# Reading the interface between a minibinder and a putative nickel-responsive regulator

The target is putative nickel-responsive regulator 2, and the chain shown may be just one domain of the protein.

Target sequence: MMRISMSLPKKLLNEFDEVLRDRGYQSRSKGIRDALKDYIVRYQWMNEMEGERIGIIAVIYDHHYTGVMEDLADIQHDYREYINAVMHVHMTERHCLEVIVVKGDVAKIRELTEKMMRLKGVEHVRLTSTSTEQKIEHEH

The binder is a 65-residue miniprotein.

Starting sequence: GPSRWLVGLAKFPGGKPYTSEIDFSSEAELRRALERRLARHADAFSKAEVEAILEAGRLVAELLQ

This is the structural model for those sequences.
């Protein structure tokens, strides 16, 4: 068993503890281990997916961070054969949202998502399952 | 007030995104604007692609609330 220390936002930890209580967890440590396992398993499952998919990538970035918009544009240009639509919105004085509709090989879509996620000034990136996968699940 | 955003539909001739501004104040307005643009190019997008673009519009409207 390895011990670690970390700083987490108080509100996030409070919300997490409430979820653990509702789910009957006996300790925070057990809840965290299970959350980490779930994150790892979901990541590994996505890496094993093959074939062509349609997805939606939401990106939130600080447009005051020097170069972030140019870096995002360069990455999106390199992956342009996988991009069907880009929707750009000024959320606030400081933050922009880009919603990117993608189609193609899952491995390439994942590369695109991860490259954007690693950019400085990018605060959040989320890849959402295709509408086709959600419709299949809801039809049962 | 209304929100404005640029839409690039990458399947237009010439390989460049077709950009346009959409002013909207509701999810329904945004959806209708996207449907009109997609209908002008019905042969360029499959049904699944159209549905994904409309779902992306819904996400934009939800995130701006």

The site lies mostly on the target's β-strands. The strand from Asn84 to His90 offers backbone groups that can hydrogen-bond with a neighbouring strand. Alongside them, the target's Ile56, Ala85, Met87, Val89, Leu97, Val99 and Val101 form a hydrophobic face, with polar side chains supplied by Asn84 and Lys103.

In the starting design, Leu6, Gly8 and Ala10 of the binder's first strand pair through their backbones with target His88, Val86 and Asn84, respectively. The binder's second helix lies across the hydrophobic face, and its Glu49 forms a salt bridge with target Lys103.

All structures and binding outcomes here are computed predictions, and none comes from an experiment. Each trial makes one replacement in the current lead, meaning the best design so far, which at first is the starting design.

## Trial 1: A56W

Honestly, the A56W mutant looks like a large step backward in predicted binding. Binder Ala56 sits in the second helix, with its methyl group against target Ile56 and Met87. With tryptophan there, the binder has no reliable placement on the target. A likely reason is that the helix approaches the sheet too closely to admit an indole ring.

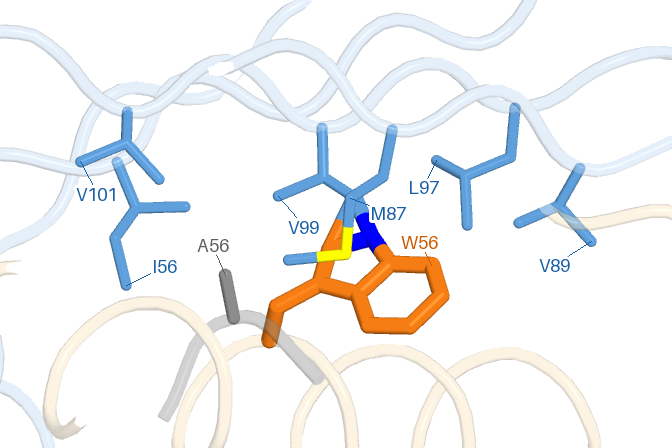
A56W beside target Ile56, Met87, Val99 and Val101, with the old side chain in gray, the new one in orange and target residues in blue. Dashes in these pictures mark polar contacts in a single prediction; the text follows the consensus of the predictions, so the two can differ.

## Trial 2: A56I

A56I is predicted to be highly detrimental to binding, relative to the current lead. Alanine's contacts with target Ile56 and Met87 give way to a complex too uncertain to interpret. Isoleucine matches the hydrophobic surroundings, but it branches right beside the backbone and probably needs more room than the position offers.

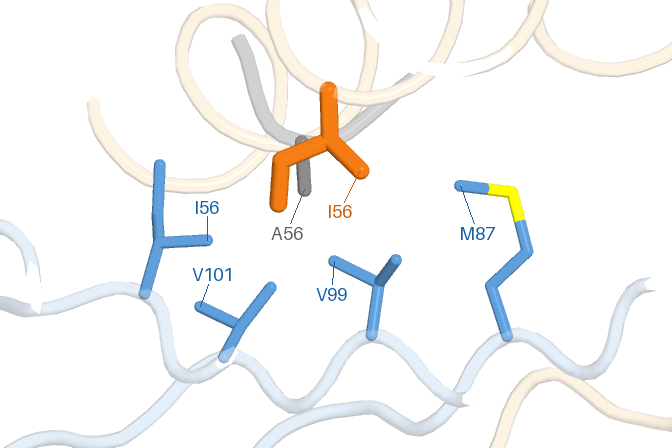
A56I shown with target Ile56, Met87, Val99 and Val101.

## Trial 3: A56L

With A56L on the binder, modelled affinity falls far below that of the current lead. Again, no dependable arrangement replaces the fit of alanine against target Ile56 and Met87. Leucine is comfortable in helices and branches farther from the backbone, so the result points to size as the problem it shares with isoleucine and tryptophan.

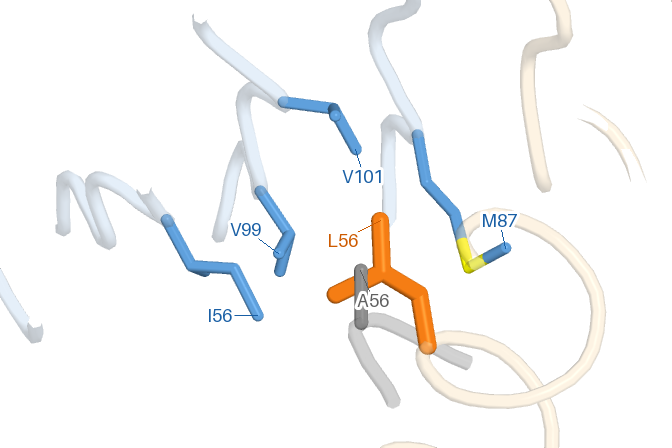
A56L among target Ile56, Met87, Val99 and Val101.

## Trial 4: V60W

The prediction for V60W places it far below the current lead. Binder Val60, one helical turn beyond Ala56, rests on target Met87 and Val99, whereas the tryptophan variant cannot be positioned with confidence. Plausibly, the large ring keeps the helix from lying flat on the sheet.

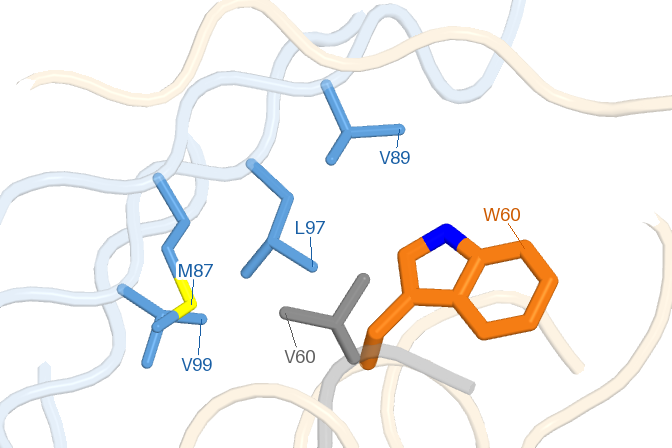
V60W, with the variant laid onto the earlier design's pose, near target Met87, Val89, Leu97 and Val99.

## Trial 5: A56K

Relative to the current lead, A56K makes the predicted interaction much weaker. The packing of alanine on target Ile56 and Met87 has no trustworthy counterpart in the variant. Lysine is flexible, but it is still much larger than alanine, and burying its charge among hydrophobic residues would probably add a further cost.

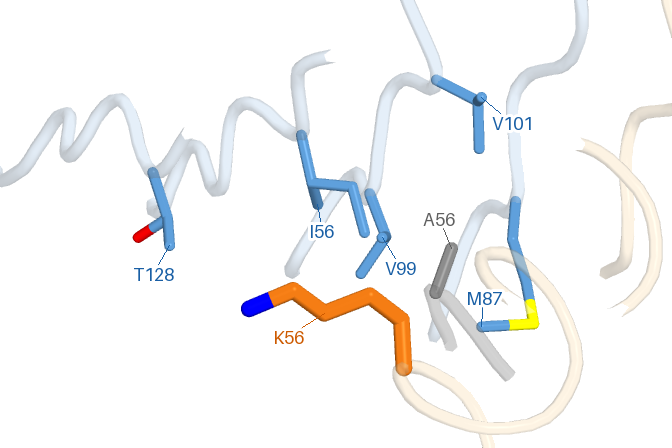
A56K alongside target Ile56, Met87, Val99, Val101 and Thr128.

## Trial 6: V60N

The V60N mutant looks like a major setback in the calculations. Valine covers target Met87 and Val99, while asparagine leaves the binding geometry unresolved. The two side chains are similar in size, so bulk is an unlikely cause: the amide would have to give up water with few hydrogen-bond partners in return. Together with V60W, this suggests that the position needs both modest size and hydrophobicity.

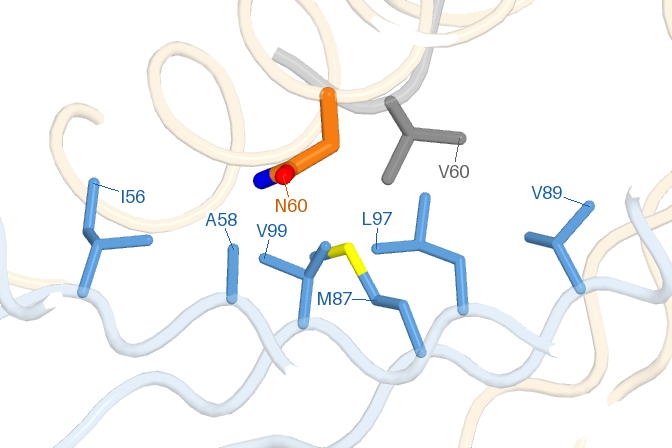
V60N, with the variant superimposed on the earlier design's pose, near target Met87, Val89, Leu97 and Val99.

## Trial 7: L63I

L63I is expected to benefit binding relative to the current lead, and it is carried forward. Binder Leu63, near the end of the second helix, lies against target Leu97, and isoleucine keeps that same partner. The two residues are isomers, so the different branching may give a better fit, although the contacts alone do not explain the gain.

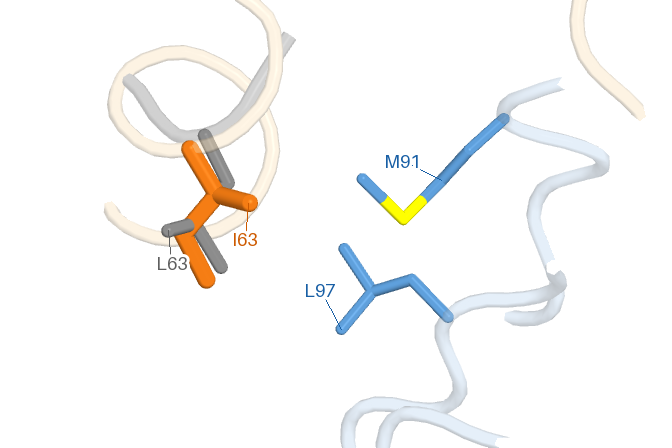
L63I next to target Met91 and Leu97.

## Trial 8: E55L

With E55L on the binder, computed affinity drops below that of the current lead. Binder Glu55, in the second helix, leans on target Ile56, as does the leucine that replaces it. Elsewhere, binder Glu49 stops packing against target Lys103. Leucine seems a natural partner for isoleucine, but it finds no additional partner here and may shift the helix enough to disturb that other contact.

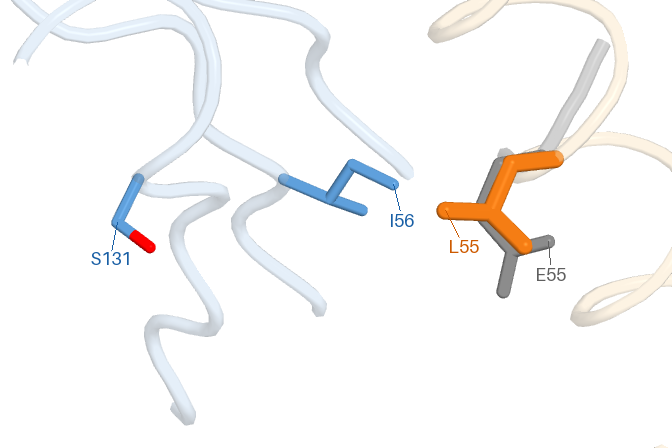
E55L shown with target Ile56 and Ser131.

## Trial 9: A10T

Modelling A10T against the target places it far above the current lead, so it joins L63I in the design. In the L63I design, binder Ala10 only grazes target Ile83, Asn84, Ala85 and Val86. Thr10 makes a backbone hydrogen bond with target Val86.

Recall that position 10 pairs with target Asn84 in the starting design. The strand's register, meaning which residues face each other, now differs from the start by two residues. Alanine has the same backbone groups as threonine, so the side chain presumably acts indirectly: β-branched residues favor extended strands, and threonine may steady this pairing.

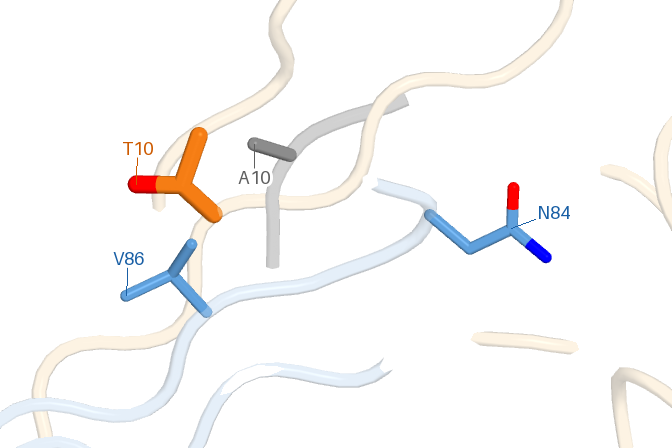
A10T beside target Asn84 and Val86.

## Trial 10: V7F

Compared with the current lead, V7F greatly weakens the modelled interaction. Binder Val7, in the first strand, contacts target Met87 and Val89, and phenylalanine keeps only Met87.

The change spreads along the strand. Binder Gly8 trades its backbone bond with target His88 for one with Val86, and binder Leu6 takes over His88. Binder Trp5 moves from target Met91 to Val89, while binder Leu9 loses target Met87. This is the starting register again, which suggests that the ring does not fit the newer alignment.

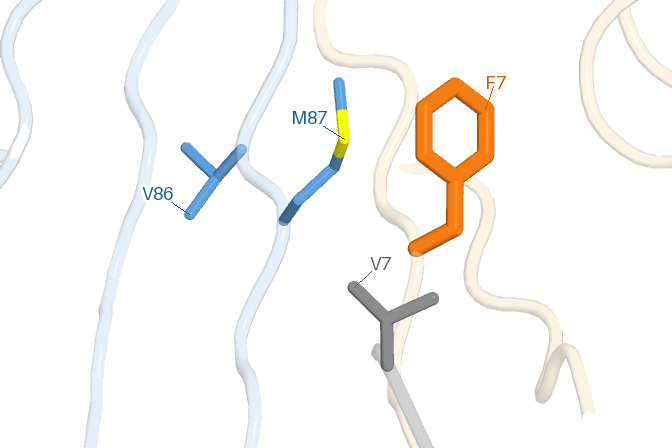
V7F, with the old binder laid onto the new pose, beside target Val86 and Met87.

## Trial 11: E55V

Honestly, E55V looks like a wash for predicted binding, and the current lead keeps its glutamate. Both side chains touch target Ile56. The methylene groups of glutamate may already supply what this contact needs, leaving little for a fully hydrophobic residue to add.

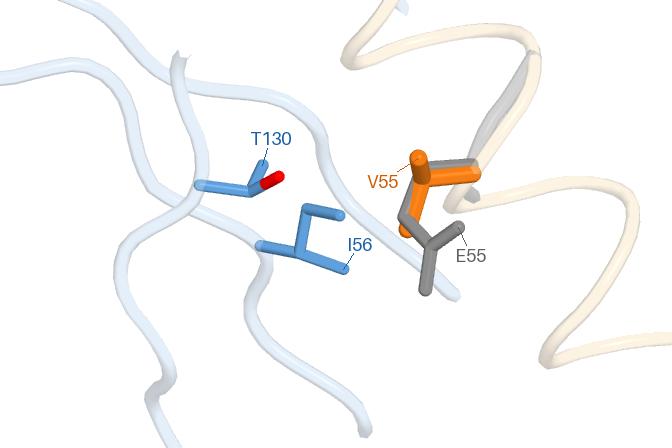
E55V near target Ile56 and Thr130.

## Trial 12: I53T

I53T is predicted to be about neutral for binding relative to the current lead, and it is not kept. Binder Ile53, in the second helix, sits on target Ala85 and Val101. The smaller, more polar threonine only brushes those two and Met87, and binder Ala56 loses its packing on target Met87. Thinner packing would ordinarily carry a cost, so the contacts do not account for this tolerance.

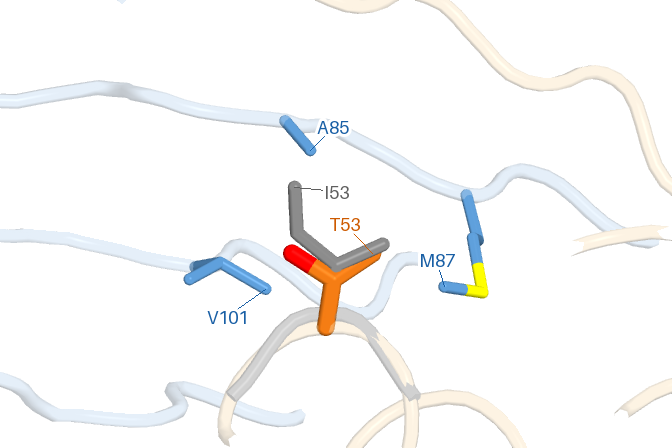
I53T among target Ala85, Met87 and Val101.

## Trial 13: R37T

With R37T on the binder, expected affinity roughly matches that of the current lead, which stays unchanged. Position 37 is in the binder's first helix, where neither arginine nor threonine keeps a consistent contact with the target. That probably explains why removing a positive charge matters so little.

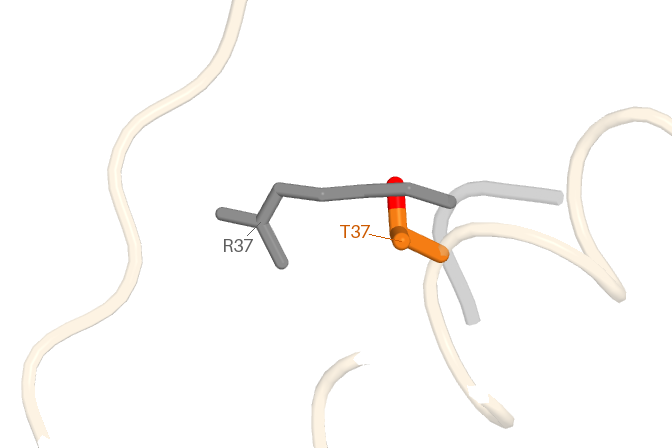
R37T, with no target residue close enough to be drawn.

## Trial 14: A56W

The prediction for A56W, now in the design carrying L63I/A10T, puts it far below the current lead. Binder Ala56 still nestles against target Ile56 and Met87, and tryptophan once more leaves no credible bound arrangement. The changes elsewhere apparently create no extra room beneath the helix.

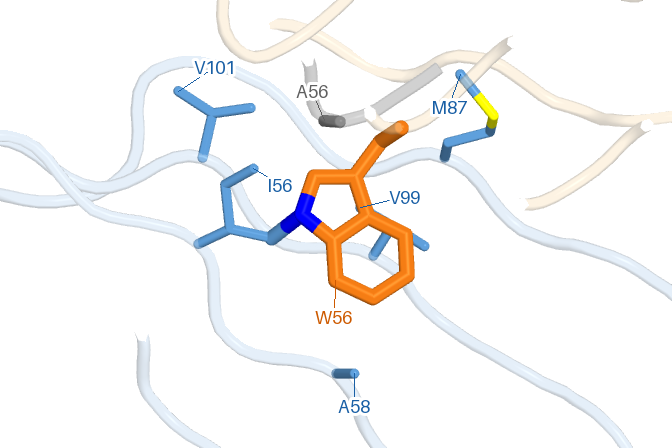
A56W with target Ile56, Ala58, Met87, Val99 and Val101.

## Trial 15: E55I

Relative to the current lead, E55I makes the computed interaction neither stronger nor weaker, so binder Glu55 stays. Isoleucine, like glutamate, rests on target Ile56. None of the three hydrophobic replacements here helps, which suggests there is little more to gain from this contact. Only leucine does worse, but it is tested in an earlier lead, so its shape may not be the reason.

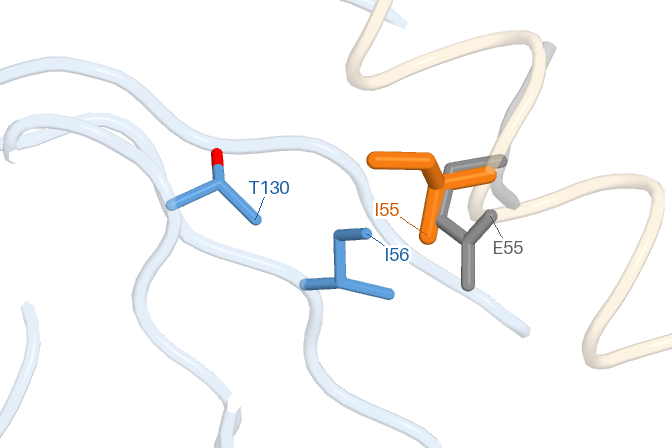
E55I beside target Ile56 and Thr130.

## Trial 16: K11L

The K11L mutant looks like an improvement in predicted binding and becomes the current lead. At this first-strand position, lysine and leucine both make only glancing contact with target Asn84 and Ala85, so direct packing does not explain the gain. In the starting design, binder Lys11 lies near target Lys103, and removing a like charge could ease repulsion. That idea is tentative, because the strand now sits in a different register.

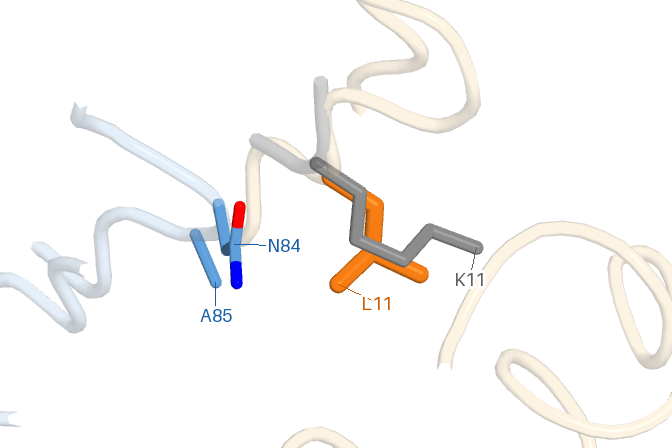
K11L near target Asn84 and Ala85.

## Trial 17: F45Y

F45Y is expected to be neutral for binding relative to the current lead, and it is not carried forward. Binder Phe45, in a loop, lies against target Asn84, while tyrosine hydrogen-bonds to that residue's backbone. Meanwhile, binder Phe12 loses its own backbone bond with Asn84 and gains packing on target Ala85. One hydrogen bond appears to be exchanged for another, with no net benefit.

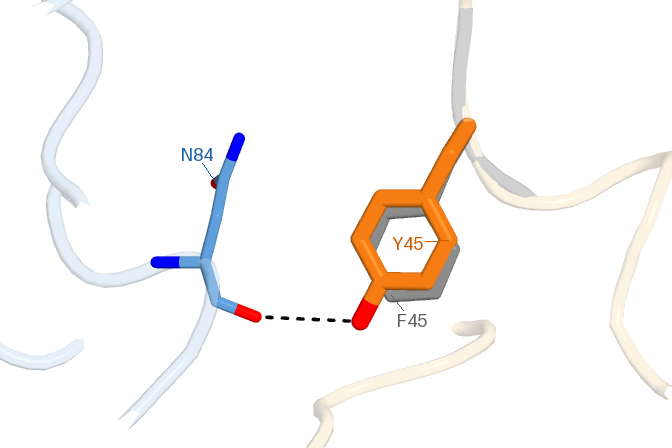
F45Y next to target Asn84.

## The best design

The best design carries A10T/K11L/L63I. It is predicted to bind far better than the starting design, and its interface is modelled with confidence.

Final sequence: GPSRWLVGLTLFPGGKPYTSEIDFSSEAELRRALERRLARHADAFSKAEVEAILEAGRLVAEILQ

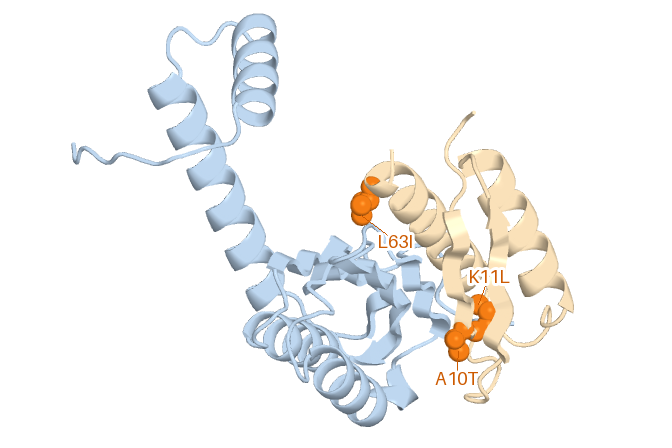
The whole final complex, with the target in pale blue, the binder in pale orange and the A10T/K11L/L63I side chains as orange spheres.

## What this target wants from a binder

The predictions favor a binder strand whose Gly8 and Thr10, followed by Phe12 in the adjoining loop, pair with the backbones of target His88, Val86 and Asn84. Threonine is preferred to alanine at binder position 10, and leucine to lysine at 11. Valine at 7 suits target Met87 and Val89, whereas phenylalanine there comes with a slipped register.

On the hydrophobic face, the predictions favor a close-fitting helix: a very small residue such as alanine at binder position 56, a compact hydrophobic one such as valine at 60, and isoleucine over leucine at 63. Target Met87 is a hub, touched by binder Val7, Leu9, Leu34, Ala56 and Val60. Binder Trp5 and Leu64 cover target Met91, and binder Glu49 engages target Asn84 and Lys103, although no trial tests those three positions.

Binder positions 37, 45 and 53 tolerate the replacements tried, and extra hydrophobicity at 55 brings no predicted reward. Above all, the predictions favor avoiding added bulk at binder positions 7, 56 and 60, and keeping polar or charged groups away from 56 and 60, where the helix meets the sheet.